Biochemist: The target is a DUF7882 domain-containing protein from Rathayibacter.

Target sequence: MGALIFGAWRRRIEFDDRTLSHVRTAVGMRISRGVPFRLTWRTLHEAEYRSHAILVQPAALLEYRFDDSRLVVLNRLWLHELLRPGLGRDMVVTDEPRGIRRSDGTDPPASSQAP

Starting nanobody: AVQLQASGGGFVQPGGSLRLSCAASGFTFDDYSSGWFRQAPGKEREFVSAIRGSSGNTYYADSVKGRFTISRDNSKNTVYLQMNSLRAEDTATYYCARKDPRVPGSPYSAEQYAVWGQGTQVTVSS

Folding the sequences together gives this model.
Amino acid sequence: MGALIFGAWRRRIEFDDRTLSHVRTAVGMRISRGVPFRLTWRTLHEAEYRSHAILVQPAALLEYRFDDSRLVVLNRLWLHELLRPGLGRDMVVTDEPRGIRRSDGTDPPASSQAP
Amino acid sequence: AVQLQASGGGFVQPGGSLRLSCAASGFTFDDYSSGWFRQAPGKEREFVSAIRGSSGNTYYADSVKGRFTISRDNSKNTVYLQMNSLRAEDTATYYCARKDPRVPGSPYSAEQYAVWGQGTQVTVSS
């Protein structure tokens, strides 16, 4: 199990390595543009959803700890969903998407805003 | 509502093979991640295998690597588990499950799966 270590108090936020790889890439892109944003995600425990959020500023203290150092092949659709401009300042972390797309992994032909 | 139907269990001799199927029905989108878990009498439910997202990345418990193969046919809304080189220790009730796509999480953890099928019994015995 990997983790994002956030802030001066080193809050540990657990993500599996594949999710963490996509989050790292998307967060890196937002930070390189100097844009503060909220990173939001849900957890499911005993059939109860809990929502979480942190404010990520460009100077945020971030560390990514991976359980396995193997190279992860990124899913472009997943990165697109993480960086979707229609979410305002939120970056919403969901599970890896299955949405409407071409079988070869290219973007959906109808809309980049499709869920 | 999504319903899952697991099938394909049965009796097999050690070294034999079985193919489990998990078909989904109802008004649903394709699942982002699907998984197989198993539970032997007197033991806790354990992770067996998962297939994830559009990339189709696969995950296996160490005890089944090289012997079991998970696959998916989205046109039939069905996930398969091909089990080869079966051993007595593989005897269990096998369950299929689908993750909630709104929740990021480990494919290994049963707590992250929202929809469960009924079990199918696999018995490996001479």

All structures and binding outcomes here are computed, not measured.

What happens with V103K, in the binder's CDR3?

Structural biologist: It is a far poorer predicted binder. Val103 rests against target Arg42, Thr43, Leu44 and Tyr49. The mutant cannot be placed reliably, but a positive lysine probably suits neither the hydrophobic side chains nor the arginine.

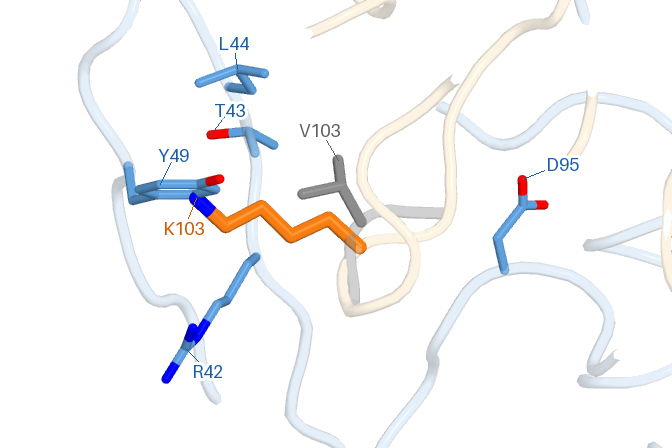
V103K overlaid on the earlier pose near target Arg42, Thr43, Leu44 and Tyr49, with the old side chain gray, the new orange and target residues blue. Each close-up shows one of several predicted models, with close polar atoms joined by dashes; the text follows the consensus of the predictions, so the two can differ.

Biochemist: And K99A, in the same loop?

Structural biologist: The calculation strongly disfavors it. Lys99 forms a salt bridge with target Asp95, which alanine cannot supply. That loss may explain why no dependable binding mode emerges.

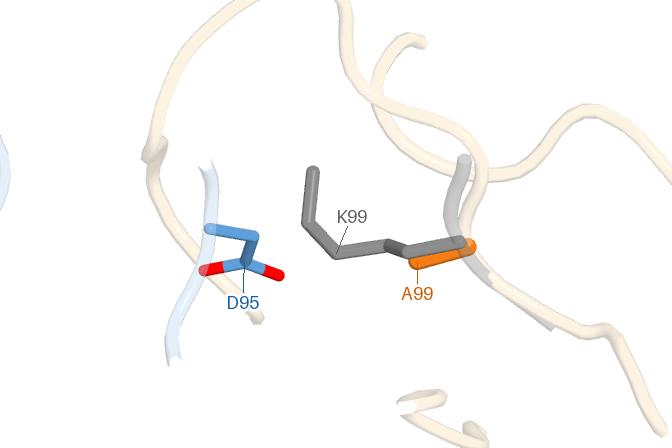
K99A overlaid on the earlier pose beside target Asp95.

Biochemist: What about S54K in CDR2, with P101T and S106G in CDR3?

Structural biologist: That design is predicted to bind more weakly. Ser54 hydrogen-bonds to target Asn75 and Pro97, Pro101 makes a backbone hydrogen bond with target Asp95, and Ser106 only grazes the surface. The new arrangement is uncertain, and no single mutation can be blamed.

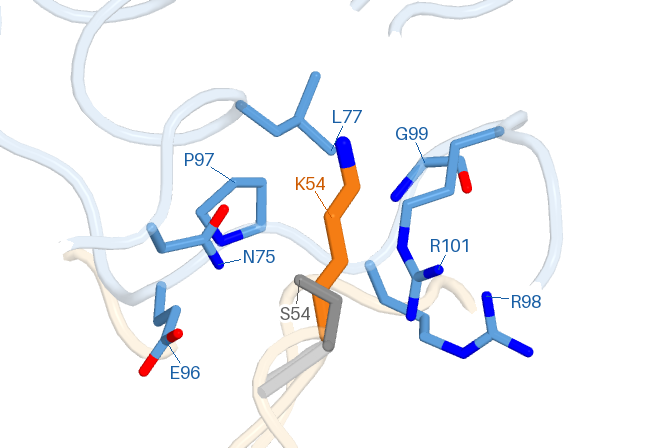
S54K overlaid on the earlier pose near target Asn75, Glu96 and Pro97.

Biochemist: How does Y32D in CDR1 fare with R52N in CDR2?

Structural biologist: Predicted binding is much weaker. Tyr32 lies against target Glu96, Pro97 and Arg98, while Arg52 forms salt bridges with target Asp16 and Asp95. The mutant has no reliable placement; plausibly, these acidic loops tolerate a more negative partner poorly.

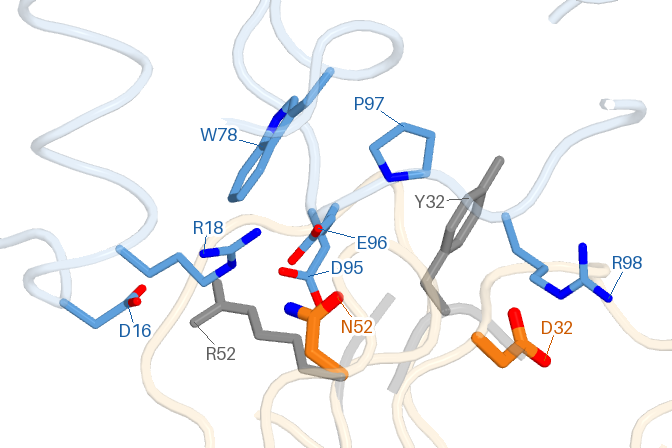
R52N and Y32D overlaid on the earlier pose near target Asp16, Asp95, Glu96 and Arg98.

Biochemist: And D100G with P107S, both in CDR3?

Structural biologist: The pair is heavily disfavored by the calculation. Glycine cannot keep Asp100's side-chain contact with target Tyr49, its hydrogen-bond partner. Pro107 has no lasting contact. Both mutations might loosen the loop, but the resulting complex is too uncertain to say.

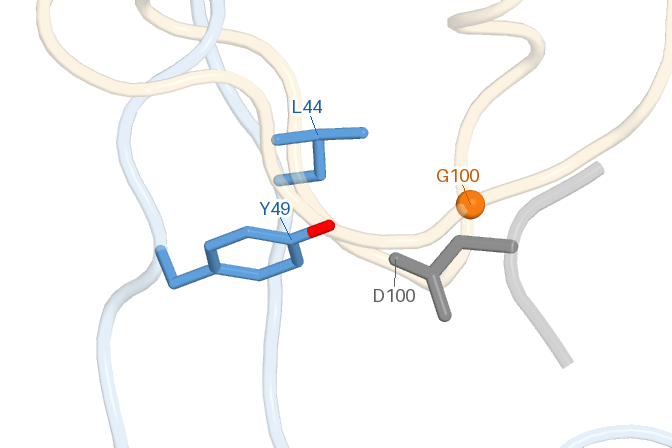
D100G overlaid on the earlier pose beside target Leu44 and Tyr49.

Biochemist: What does S55H do in CDR2?

Structural biologist: It gives a better predicted binder, which becomes the current lead. The contacts don't explain why. Ser55 hydrogen-bonds to target Arg18 and Glu96, whereas histidine finds no consistent partner, and binder Val103 and Gln112 also lose touch with target Leu44.

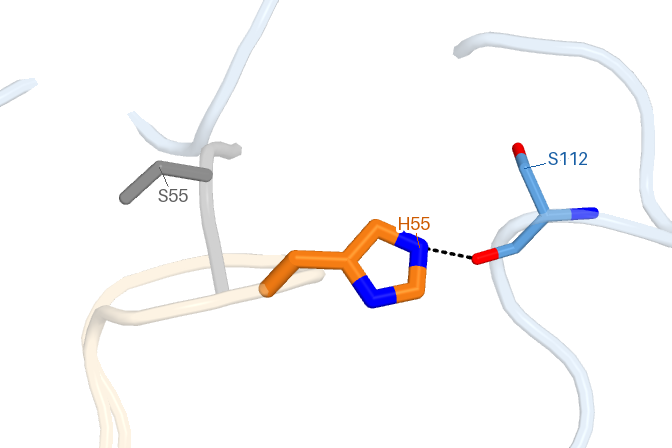
S55H near target Ser112, with the old binder overlaid on the new pose.

Biochemist: Suppose we add D30S, Y59F and P104V, one in each CDR?

Structural biologist: This design is predicted to bind more tightly, so all three join His55 in the current lead. Val104 keeps proline's contacts with target Phe15, Val93 and Thr94, reaches Trp41, and adds a backbone hydrogen bond with Arg42. Unlike proline, valine has a backbone NH, which may help it pair with that strand.

Ser30 hydrogen-bonds to target Arg98, which Asp30 no longer holds after S55H. Phe59 settles against target Asp16, where tyrosine only brushes Arg18. The binder also shifts, and Lys99 loses its salt bridge to target Asp95. The credit cannot be divided among the mutations.

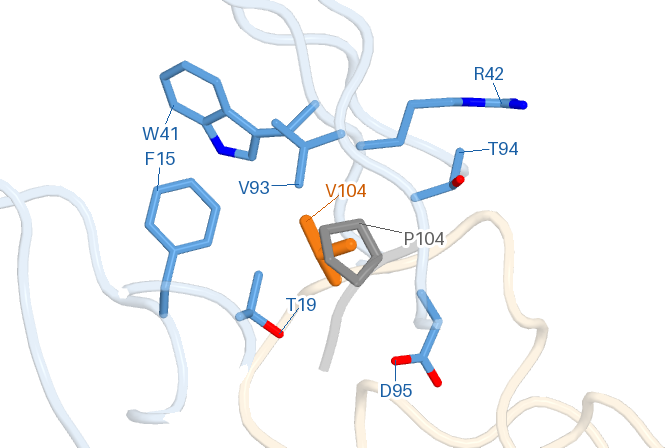
P104V among target Phe15, Trp41, Arg42, Val93 and Thr94.

Biochemist: What about S54R alone, in CDR2?

Structural biologist: It is strongly disfavored by the calculation. Ser54 sits against target Glu96; arginine spreads across Asp95 to Pro97 and forms a salt bridge with Glu81. But the binder moves, and Ser30 loses its hydrogen bond to target Arg98. The extra bulk may disturb the fit despite the added contacts.

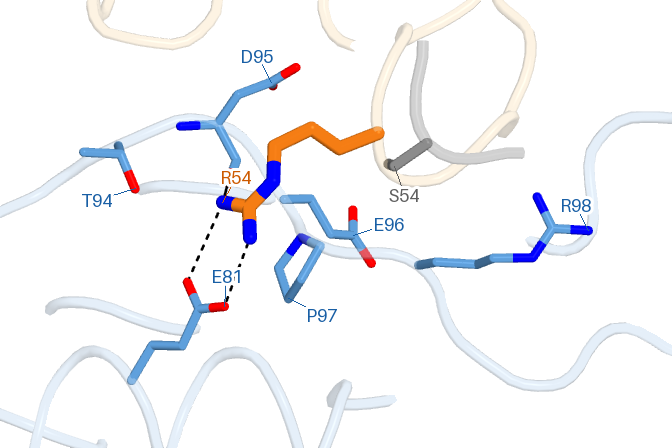
S54R near target Glu81 and Asp95 to Arg98, with the old binder overlaid on the new pose.

Biochemist: And N57S in CDR2, with V104P and P107V in CDR3?

Structural biologist: Together they make a far poorer predicted binder, which docks differently. Binder position 57 trades target Arg18 for Arg98, and position 107 leaves target Met1 to skim Asp95. Pro104 retains hydrophobic contacts but lacks the backbone bond to target Arg42. That fits a role for strand pairing without isolating it.

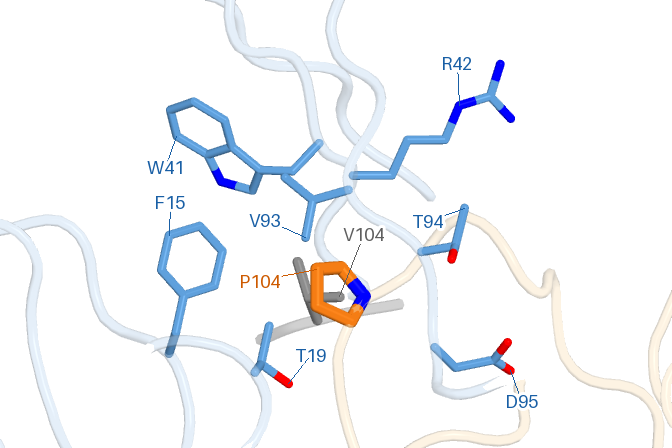
V104P among target Phe15, Trp41, Arg42 and Val93.

Biochemist: How about S33G in CDR1 with G105Q in CDR3?

Structural biologist: The design is predicted to bind much more weakly. Gln105 leans on target Thr43, which glycine hardly reaches, but Ser33's hydrogen bond to target Asp95 disappears. Losing that hydroxyl, or glycine's flexibility at 105, could be responsible.

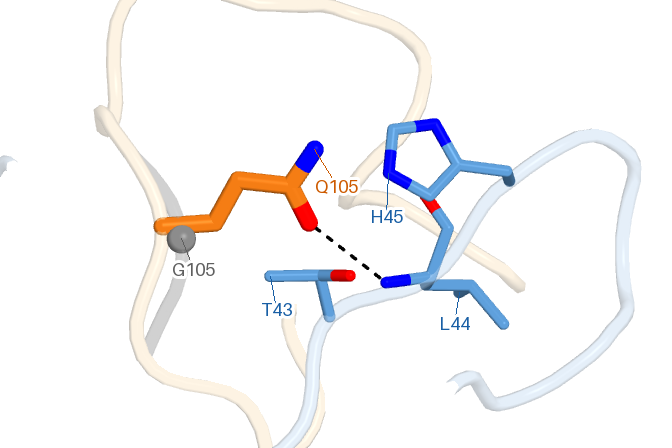
G105Q beside target Thr43, Leu44 and His45.

Biochemist: What if S54R comes with P101E?

Structural biologist: The calculation disfavors that sharply and offers no trustworthy complex. In the current lead, Ser54 and Pro101 meet target Glu96 and Asp95, respectively. Glutamate might be repelled there, but S54R is already costly alone.

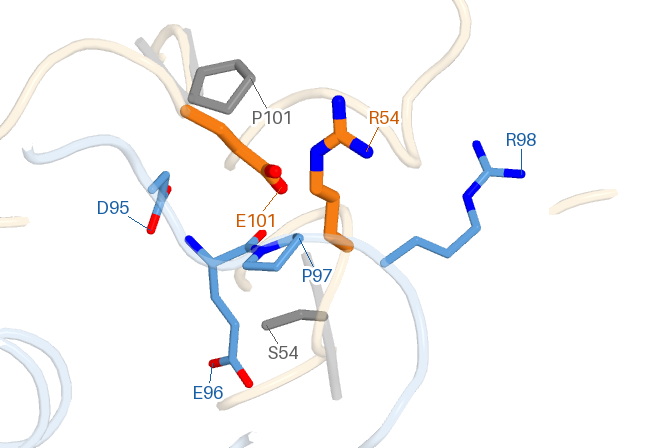
S54R and P101E beside target Asp95 to Arg98.

Biochemist: And S33R with S54K?

Structural biologist: This is a much poorer predicted binder, with no well-defined placement. Positive charges might seem suited to target Asp95 and Glu96, but the small serines already touch those residues, so longer side chains probably crowd them.

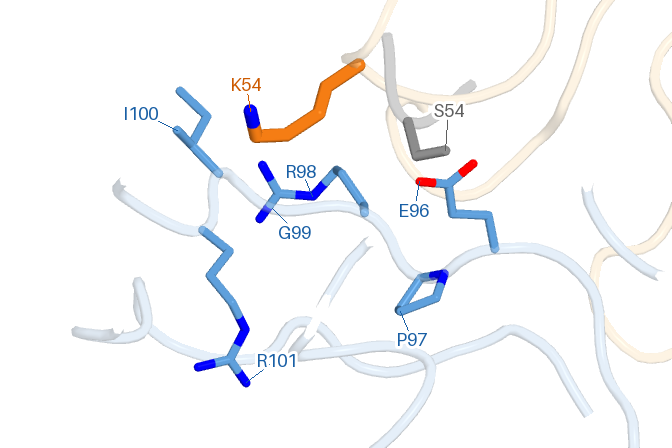
S54K beside target Glu96 to Arg101.

Biochemist: What comes of S34M in CDR1 with the reversion H55S?

Structural biologist: The calculation favors the pair, and both enter the current lead. His55 only grazes target Arg102, whereas Ser55 hydrogen-bonds to target Glu96. Binder Arg52 also gains a hydrogen bond to target Thr19. Neither residue at 34 makes a persistent contact, so any effect there is probably indirect. Since S55H is favored in the earlier background, serine alone cannot be credited.

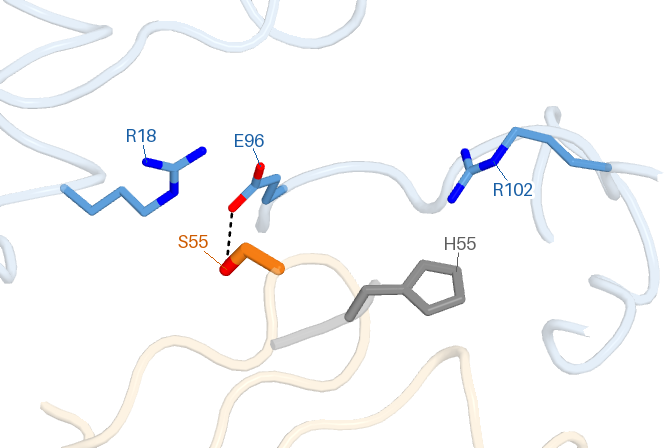
H55S near target Arg18, Glu96 and Arg102.

Biochemist: What does R52N do on its own?

Structural biologist: Predicted binding becomes far weaker. Arg52's salt bridges to target Asp16 and Asp95 and its hydrogen bond to Thr19 give way to glancing contacts with Asp95 and Glu96. The binder shifts, and its Ser33 also releases target Asp95. Asparagine presumably lacks the necessary charge or reach.

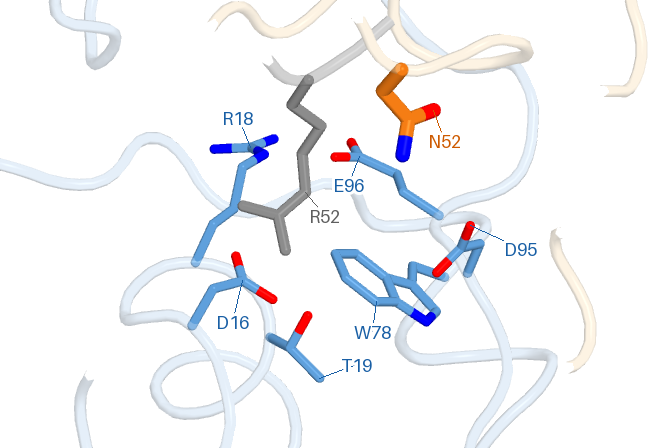
R52N near target Asp16, Thr19, Asp95 and Glu96.

Biochemist: And R52M?

Structural biologist: It too is strongly disfavored by the calculation. Methionine is long but neutral, and scarcely meets target Asp95. Both salt bridges vanish, the binder moves, and Ser33 again loses its hydrogen bond. Length alone appears insufficient.

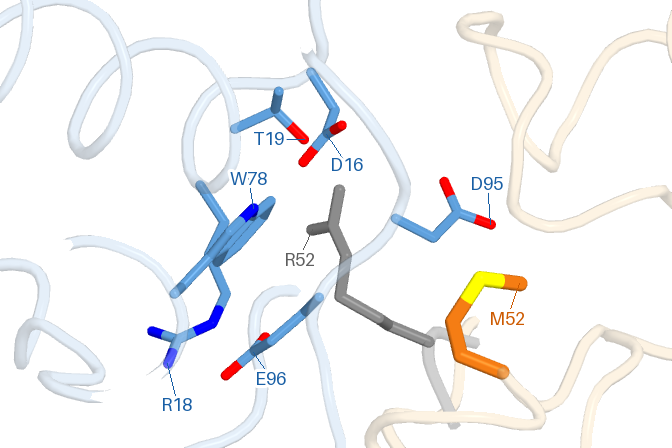
R52M near target Asp16, Thr19 and Asp95.

Biochemist: Which design is best overall?

Structural biologist: The one carrying D30S, S34M, Y59F and P104V. It is predicted to bind far more tightly than the starting nanobody, with a confidently modelled interface.

Its sequence: AVQLQASGGGFVQPGGSLRLSCAASGFTFSDYSMGWFRQAPGKEREFVSAIRGSSGNTFYADSVKGRFTISRDNSKNTVYLQMNSLRAEDTATYYCARKDPRVVGSPYSAEQYAVWGQGTQVTVSS

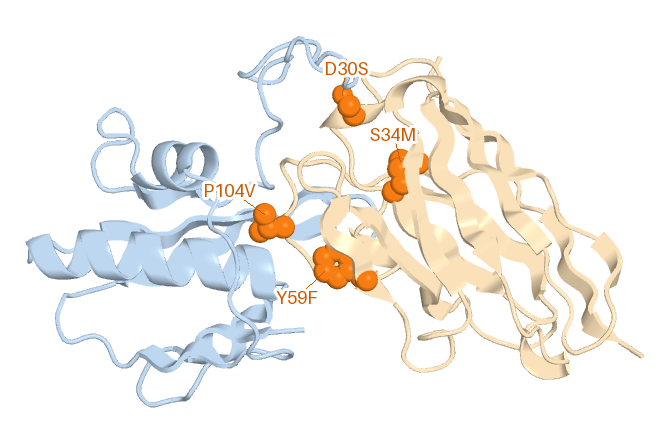
The final complex, with the target pale blue, the binder pale orange and side chains that differ from the start as orange spheres.

Biochemist: So what does this target want from a binder?

Structural biologist: The predictions favor arginine at binder position 52, bridging target Asp16 and Asp95, with small serines at 33 and 54 alongside target Asp95 and Glu96. In CDR3 they favor compact hydrophobic residues: Val103 against target Thr43 and Tyr49, and Val104 against target Phe15, Trp41 and Val93, its backbone bonded to Arg42. Asp100 and Pro101 add hydrogen bonds to target Tyr49 and Asp95. Support for the binder's Ser33, Asp100, Pro101 and Val104, like that for Ser30, Met34 and Phe59, comes only from combined mutations.

The predictions argue against a neutral residue at 52, long basic side chains at 54, lysine at 103 and, at least in the starting design, alanine at 99. Positive charge appears useful against this acidic surface only where it fits.